# Side-chain swaps in a minibinder against a staphylococcal helix-turn-helix regulator

The target was a helix-turn-helix transcriptional regulator from Staphylococcus, possibly a single domain of it.

Target sequence: MHDLCKISCISSSETIKLFKRYVGMTPFQYLLHYRLEKCAKQLKLTHNNVTEVAMDCGFSTTSYFIQMFKDKYKVTPKQFQLSH

Starting binder: SPLSKEEIREIARELARILAKFNKELRAAKAKGDEDEIRRSKINFLRKLREAEDKYGDPELVMKLLMKLWDLIFDAPEDLTEEELEEIVRRVV

The predicted pose of the binder on its target:
Amino acid sequence: MHDLCKISCISSSETIKLFKRYVGMTPFQYLLHYRLEKCAKQLKLTHNNVTEVAMDCGFSTTSYFIQMFKDKYKVTPKQFQLSH
Amino acid sequence: SPLSKEEIREIARELARILAKFNKELRAAKAKGDEDEIRRSKINFLRKLREAEDKYGDPELVMKLLMKLWDLIFDAPEDLTEEELEEIVRRVV
């Protein structure tokens, strides 16, 4: 699993600011959202439990995954899975 | 399994071309003050970036390479030759 912090350690602060200007979010937020979108697709396509989905999508803990998923989708991963 | 150096270079070439096209389009649109074209250029860039991430299945590697290429491409002349593009790629990979 890749560390989101490593992106900022590789790139200058100016490059990160330019990315945010054109993309609308930092590289860190972008990658987080990409992972969450992959998780959402997996939840719709499978009935894997939430812990399995979190690990498959590269989250180090299930609790962090649930928190970030809820922040983006406004429901828990389980609620999302049951509604699809 | 880890990608070979040449496989990583191929990803970097694709990203370098995406960035170079974006830089050229954005500079032209800004020179004209064409806000619609600026917006269109950003949308096209994001679509190409997402396509690359999905194609290679490694969004962290793609983003790492993209951020390393960013300054080299945006500081370069608008019309990079293939030779210049390859030199940039070799510098990154």
């Amino acid at each position: 699993m890749h560390d989101l912090c490593k992106i900022s350690c590789i790139s200058s602060s100016e490059t990160i600011k330019l990315f945010k200007r054109y993309v609308g979010m930092t590289p860190f937020q972008y990658l987080l959202h990409y992972r969450l979108e992959k998780c959402a697709k997996q939840l719709k396509l499978t009935h894997n439990n939430v812990t399995e989905v979190a690990m498959d999508c590269g989250f180090s803990t299930t609790s962090y995954f649930i928190q970030m998923f809820k922040d983006k989708y406004k429901v828990t991963p389980k609620q999302f899975q049951l509604s699809h | 399994s880890p990608l070979s150096k040449e496989e990583i270079r191929e990803i970097a070439r694709e990203l370098a071309r995406i960035l170079a096209k974006f830089n050229k389009e954005l500079r032209a649109a800004k020179a004209k003050g064409d806000e619609d074209e600026i917006r269109r250029s950003k949308i096209n860039f994001l679509r190409k970036l997402r396509e690359a991430e999905d194609k290679y299945g490694d969004p962290e590697l793609v983003m790492k390479l993209l951020m390393k290429l960013w300054d080299l491409i945006f500081d370069a002349p608008e019309d990079l030759t293939e030779e210049e593009l390859e030199e940039i790629v070799r510098r990154v990979v």

All structures were computer models, and all effects on binding were predicted from them rather than measured.

1. L26E/M67V merited attention because it was predicted to impair binding severely relative to the starting design, the first incumbent. The binder's Leu26, in helix 1, had rested against target Tyr22, while its Met67, in helix 3, reached target Thr15, Ile16, Phe19 and Pro27. The mutant could not be placed reliably on the target. A charge beside an aromatic ring and a shorter, branched side chain were both plausible liabilities.

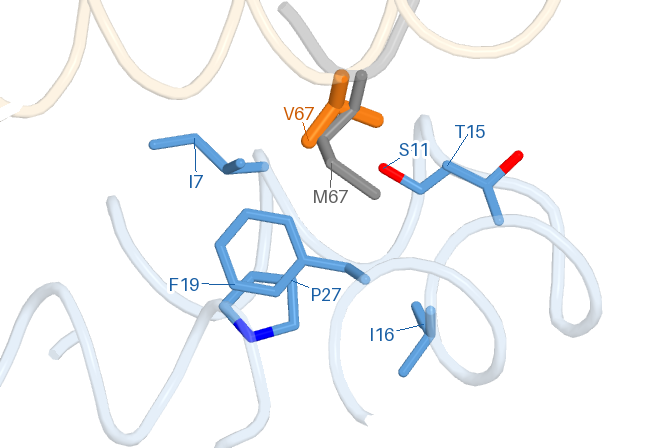
M67V is shown near target Thr15, Ile16, Phe19 and Pro27, with the old side chain gray, the new one orange and target residues blue. Here and below, any dashes link polar atoms that lie close in one sampled model; a bond that most other predictions lack is treated as absent in the text.

2. The predicted outcome of F22Y/M63F was a large loss of target engagement. The binder's Phe22 had contacted target Tyr22, and its Met63 had nestled among target Phe19, Pro27, Tyr30 and Leu31. No dependable complex emerged. The added hydroxyl may have lacked a partner, or a rigid ring may have fitted poorly where flexible methionine had lain.

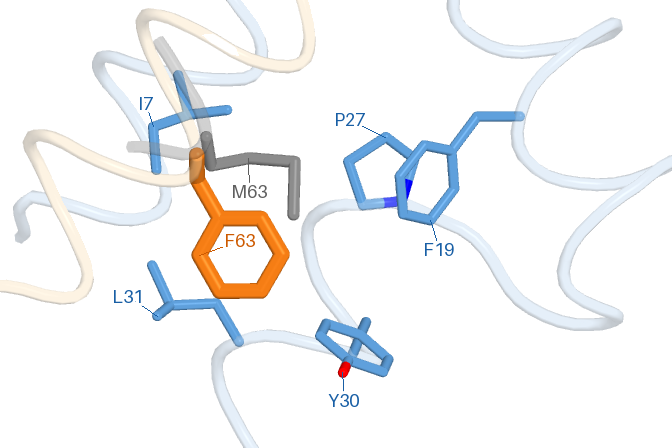
M63F is shown with target Phe19, Pro27, Tyr30 and Leu31.

3. The P59Q/M63I/K64H/M67A mutant's predicted affinity sank far below the incumbent's. All these swaps fell in binder helix 3, where Pro59 had met target Tyr34 and Lys64 had no lasting partner. The binding orientation became uncertain. Replacing both methionines with shorter side chains probably stripped away much of the nonpolar contact around target Phe19 and Pro27.

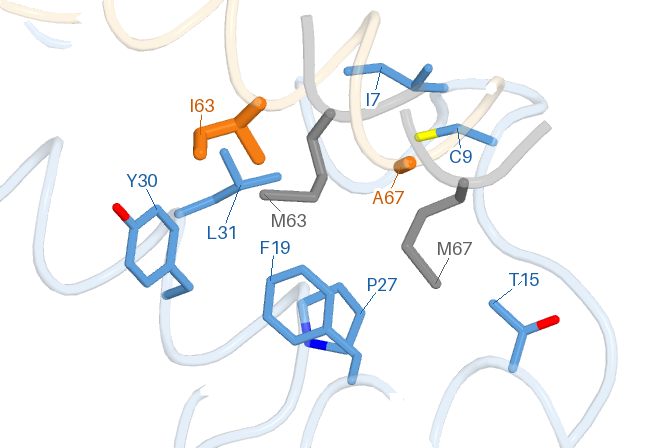
M63I and M67A are shown with target Thr15, Phe19, Pro27, Tyr30 and Leu31.

4. In the E53A/D54H/D58N/E60Y mutant, the binder's modelled hold was much weaker. Its Glu53 and Asp54, in helix 2, had hydrogen-bonded to target Tyr30 and Tyr34 respectively, and its Glu60 had formed a salt bridge with target Arg35. The binder's loop residue Asp58 had no regular contact. No trustworthy pose was found, perhaps because the carboxylates serving this polar edge disappeared together.

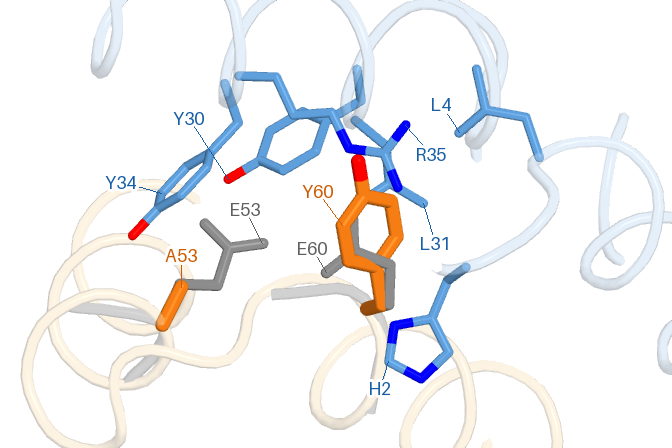
E60Y and E53A are shown near target Tyr30, Tyr34 and Arg35, with the mutant laid onto the incumbent's pose.

5. With F45L/L46A/E60R/D71E, predicted binding came out far weaker than the incumbent's. In binder helix 2, Phe45 had grazed target Val23 and Leu46 had leaned on it; in helix 3, Asp71 had hydrogen-bonded to target Thr15. The mutant's placement was unresolved. Reduced nonpolar bulk could have contributed, as could repulsion between the new binder Arg60 and target Arg35.

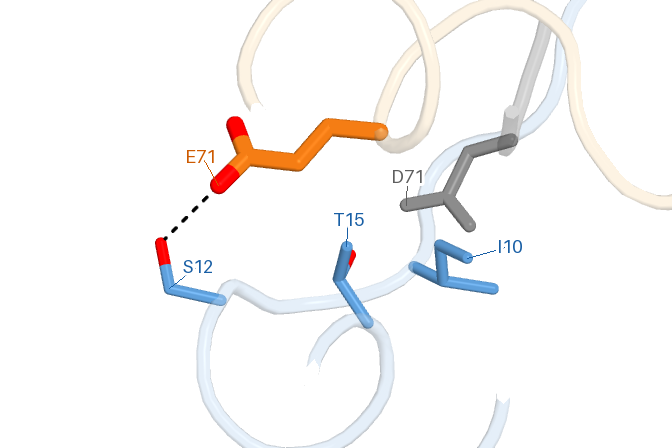
D71E is shown with target Ile10, Ser12 and Thr15.

6. K42R/W70F/D71P/D75L merited attention because it was predicted to improve binding, and it became the incumbent. Binder Lys42 had simply lain against target Tyr22, whereas arginine hydrogen-bonded to the backbone of target Arg21 and Tyr22 and touched Val23. Binder Phe70 kept tryptophan's contacts with target Leu18, Phe19 and Tyr22, exchanging Thr15 for Val23. Binder Pro71 traded a hydrogen bond to target Thr15 for nonpolar contact with Ile10 and Thr15, and Leu75 reached target Ile7 and Leu18, where aspartate had made no lasting contact.

   Elsewhere, binder Leu46 gained target Met25, while binder Lys30 lost its hydrogen bond to target Tyr22. Replacing acids with nonpolar residues beside a hydrophobic patch made chemical sense, although no swap could be credited alone.

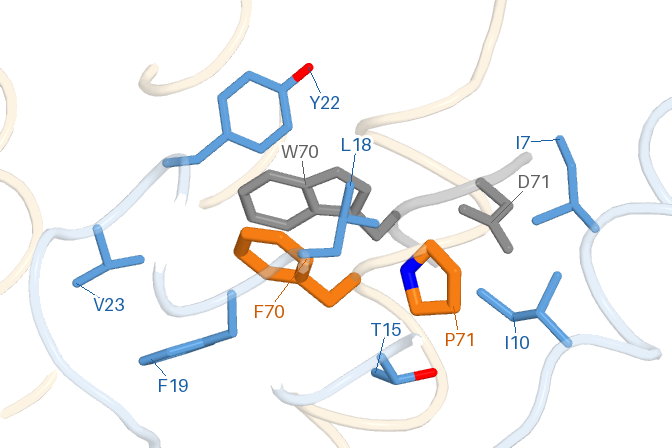
W70F and D71P are shown with target Ile10, Thr15, Leu18, Phe19, Tyr22 and Val23.

7. The predicted outcome of L72Y/E87R was essentially no change in engagement, so the incumbent stayed. Binder Tyr72 met target Leu4, Ile7 and Ser8, just as leucine had. In binder helix 4, Glu87 had only brushed target Leu4, and arginine made no persistent contact. The larger ring at position 72 apparently fitted without adding anything useful.

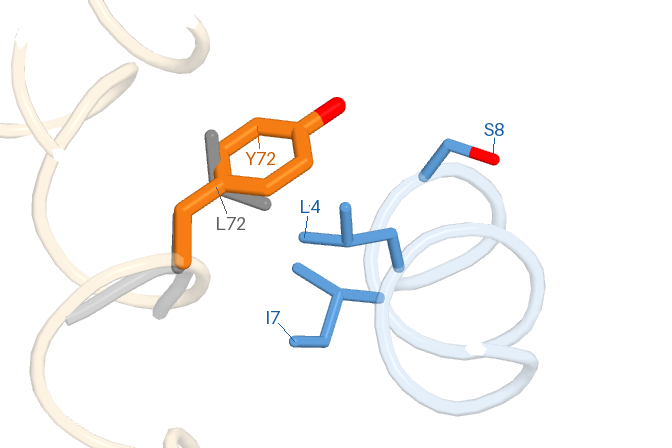
L72Y is shown with target Leu4, Ile7 and Ser8.

8. The K30M/L46V/F70G/L75D mutant's computed affinity fell far below the incumbent's. Binder position 30 remained marginal, and Val46 kept target Tyr30 but lost Val23 and Met25. Binder Gly70 and Asp75 merely skimmed target Leu18, giving up phenylalanine's contacts with target Phe19, Tyr22 and Val23 and leucine's with Ile7. The loss probably reflected a hydrophobic surface left uncovered, with a charge now beside it.

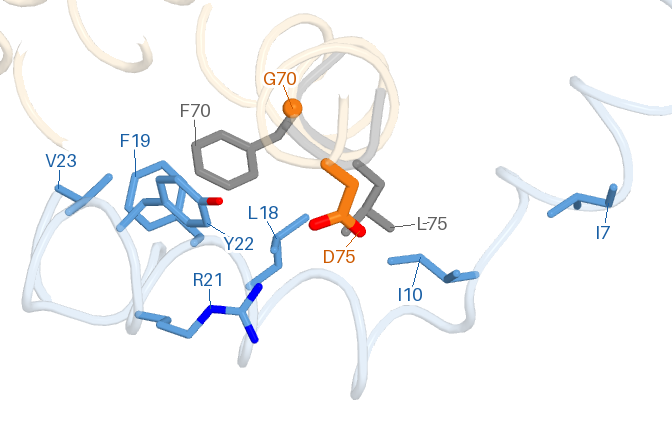
F70G and L75D are shown with target Ile7, Leu18, Phe19, Tyr22 and Val23.

9. In the F45N/L49T/E60A/F74I mutant, the predicted hold on the target was much weaker. The binder's Phe45, Leu49 and Phe74 had lain against target Val23, Tyr30 and Tyr22 respectively. Modelling gave no convincing complex. Smaller, more polar residues in helix 2 may have loosened the fit, while alanine at binder position 60 could not pair with target Arg35.

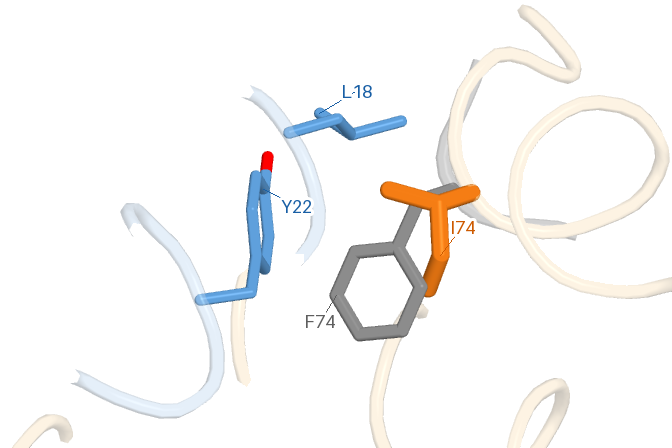
F74I is shown with target Leu18 and Tyr22.

10. With F22M/L26Y/R42Y/L46V, modelled binding came out weaker than the incumbent's. Binder Met22 scarcely reached target Tyr22, whereas phenylalanine had covered both it and Val23. Binder Tyr26 preserved leucine's contact with target Tyr22. Binder Tyr42 touched that ring too but lacked arginine's backbone hydrogen bonds, and Val46 only grazed target Val23 and Tyr30. Added aromatic rings apparently did not compensate for the looser grip around target Val23.

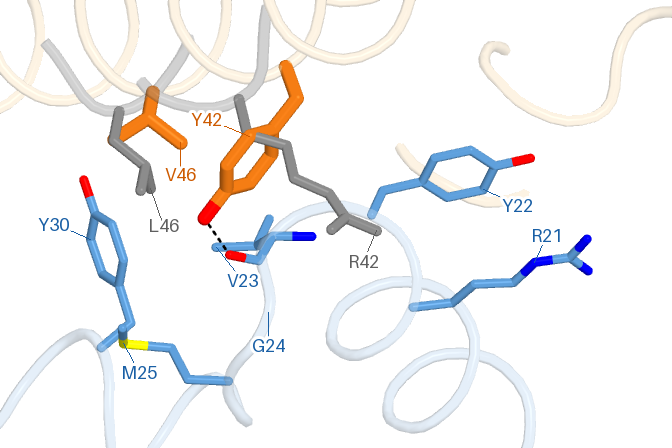
R42Y and L46V are shown with target Arg21, Tyr22, Val23, Met25 and Tyr30.

11. R42F/L66M/F70W/A76I merited attention because it was predicted to impair binding greatly. The binder adopted a different pose. Its Phe42, lacking arginine's hydrogen bonds, occupied the patch of target Leu18, Phe19, Tyr22 and Val23 formerly covered by binder Phe70. Binder Trp70 moved to target Thr15, Ile16, Phe19 and Pro27 and hydrogen-bonded to the Ser12 backbone. Binder Met66 left target Phe19 and just brushed Phe28, while loop position 76 remained unengaged. These new contacts seemingly could not replace the old arrangement.

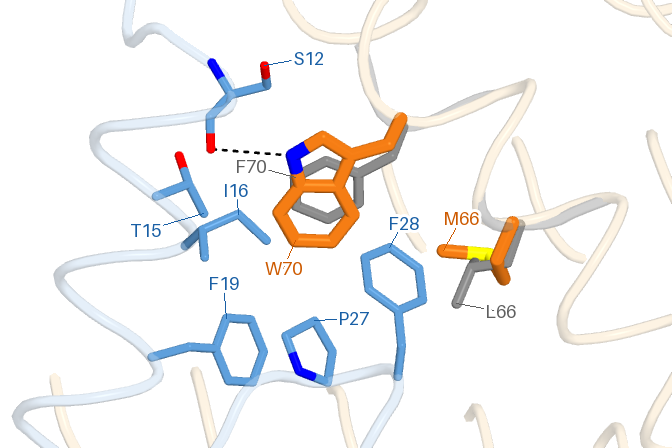
F70W and L66M are shown with target Ser12, Thr15, Phe19 and Phe28, with the old binder laid onto the new pose.

12. The computed outcome of R50G/P59A was a loss of engagement. Binder Arg50 had lain along target Tyr30 and Tyr34, with a backbone hydrogen bond involving Tyr30 and a salt bridge to Glu37. Glycine retained only a glancing contact with target Tyr30. Binder Ala59 still met target Tyr34, as proline had, making the missing arginine the likelier cause. Glycine might also have destabilized helix 2.

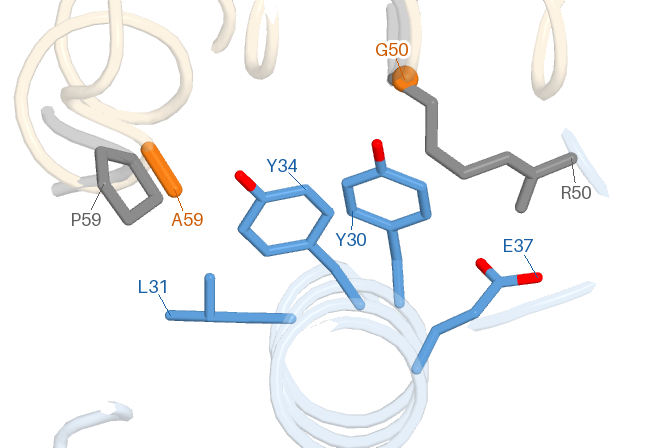
R50G and P59A are shown with target Tyr30, Tyr34 and Glu37.

13. The L46S/L49Y/R50Y/F70G mutant's expected affinity dropped far below the incumbent's. Binder Ser46 hydrogen-bonded to target Tyr30 but abandoned Val23 and Met25, while Tyr49 kept leucine's contact with target Tyr30. Binder Tyr50 met target Tyr30, His33 and Tyr34 but lost the salt bridge. Binder Gly70 had no stable partner, and Glu53 let go of target Tyr30. The new contacts probably counted for less than the lost hydrophobic cover.

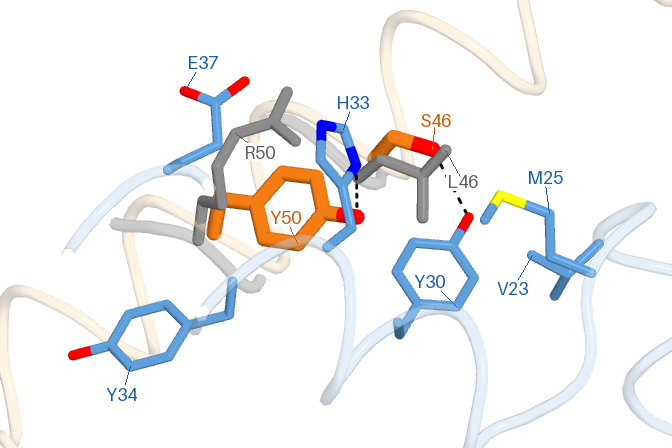
R50Y and L46S are shown with target Val23, Met25, Tyr30, His33, Tyr34 and Glu37.

14. In the R42H/L72W mutant, the binder's predicted hold was weaker. Its His42 kept the hydrogen bond to the target's Tyr22 backbone but not the one to Arg21, and its Phe22 and Leu46 both slipped off target Val23. Binder Trp72 retained leucine's partners. Histidine's shorter reach was therefore the more plausible cause, though the bulky tryptophan could not be excluded.

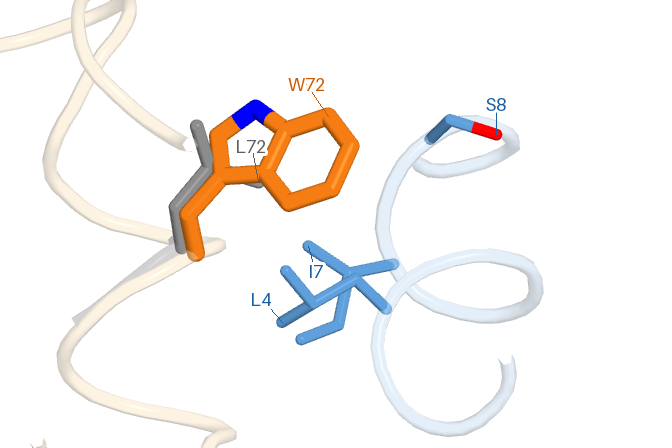
L72W is shown with target Leu4, Ile7 and Ser8.

15. With R42K/E53R/D54Y/F70W, computed binding came out far weaker than the incumbent's. No credible pose emerged. Binder Lys42 and Trp70 had both been compatible with a defined complex in the starting design, which cast suspicion on removing the acids that hydrogen-bonded to target Tyr30 and Tyr34. The reversions could also have contributed in this altered setting.

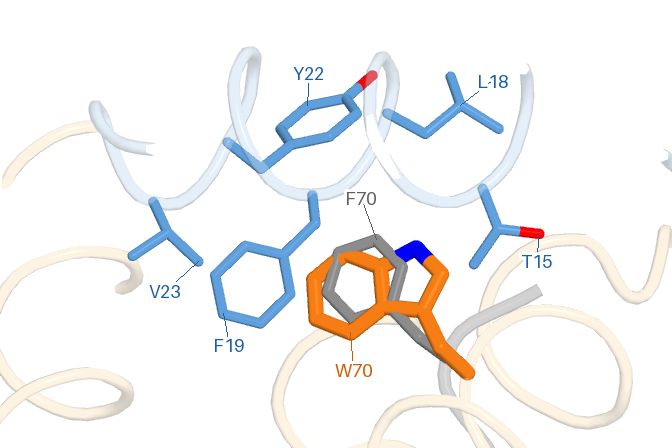
F70W is shown with target Thr15, Leu18, Phe19, Tyr22 and Val23.

16. L46V/L75K merited attention because it was predicted to impair binding. Binder Val46 again reached target Tyr30 but not Val23 or Met25. Binder Lys75 kept target Leu18, perhaps through its hydrocarbon stem, but lost Ile7, and binder Pro71 lost target Ile10. Leucine seemed better suited to both nonpolar sites, although neither swap was tested alone.

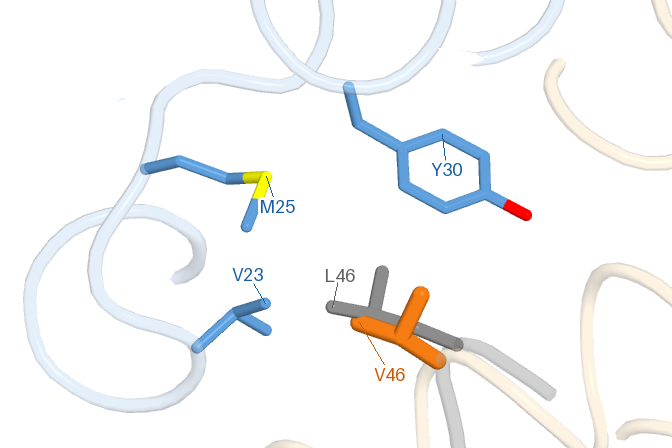
L46V is shown with target Val23, Met25 and Tyr30.

17. The predicted outcome of E60D/F74M was improved engagement, and this mutant became the incumbent. Binder Asp60 preserved the salt bridge to target Arg35 with a shorter side chain. Binder Met74 lay against target Tyr22, as phenylalanine had, and added a backbone hydrogen bond with it, while binder Leu66 lost target Phe19. Flexible methionine may have let helix 3 settle more favorably, but the swaps' contributions were not separated.

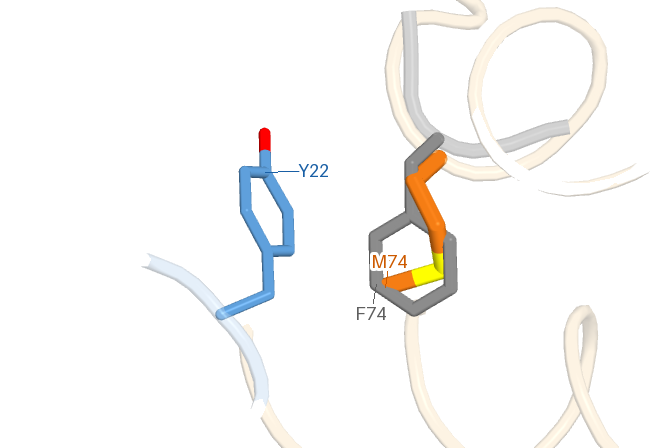
F74M is shown with target Tyr22.

18. The K30L/L72Y mutant's predicted affinity stayed about level with that of the incumbent, which was retained. Neither lysine nor leucine at binder position 30 engaged the target consistently. Binder Tyr72 kept target Leu4, Ile7 and Ser8 and added a backbone hydrogen bond with His2. That gain may have been offset elsewhere, as binder Met74 lost its hydrogen bond and binder Leu46 and Ile88 lost target Met25 and Leu4 respectively.

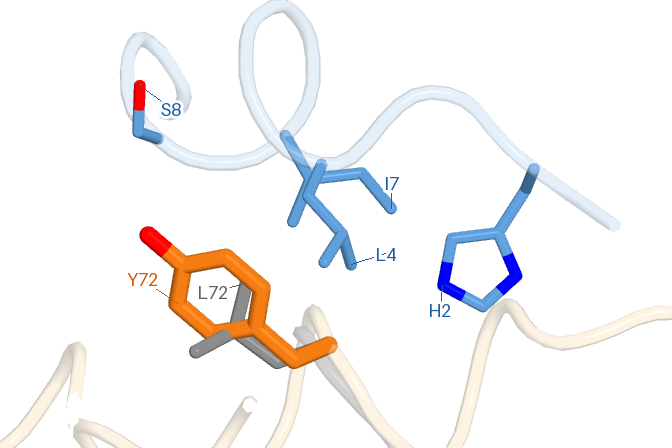
L72Y is shown with target His2, Leu4, Ile7 and Ser8.

The best design was mutant 17, which carried K42R/E60D/W70F/D71P/F74M/D75L relative to the start. It had a confidently modelled interface and was predicted to bind far better than the starting design.

Final binder: SPLSKEEIREIARELARILAKFNKELRAAKAKGDEDEIRRSRINFLRKLREAEDKYGDPDLVMKLLMKLFPLIMLAPEDLTEEELEEIVRRVV

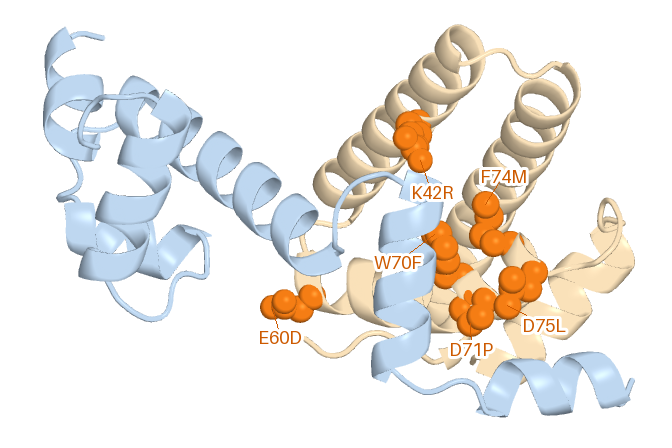
The whole final complex is shown with the target pale blue, the binder pale orange and side chains that differ from the start as orange spheres.

The predictions favored broad nonpolar coverage of this target. Binder helix 3 supplied much of it: flexible Met63 and Met67 around target Pro27, Phe70 over target Leu18, Phe19, Tyr22 and Val23, Met74 against target Tyr22, and Pro71, Leu72 and Leu75 around target Ile7. The binder's Phe22, Leu26, Phe45, Leu46 and Leu49 extended this cover across target Tyr22, Val23, Met25 and Tyr30.

At the polar sites, the predictions favored binder Arg42 against the backbone of target Arg21 and Tyr22, acids at binder positions 53 and 54 for target Tyr30 and Tyr34, and aspartate at binder position 60 opposite target Arg35. Binder Arg50 lay along target Tyr34, though its salt bridge was absent from the final model.

The changes to avoid, as judged mostly from combined swaps, were shrinking binder positions 46, 67 or 70, charging position 75, replacing either interface arginine, and removing those acids. Swaps at binder positions 30 and 87, and tyrosine at 72, appeared tolerated but brought no predicted gain.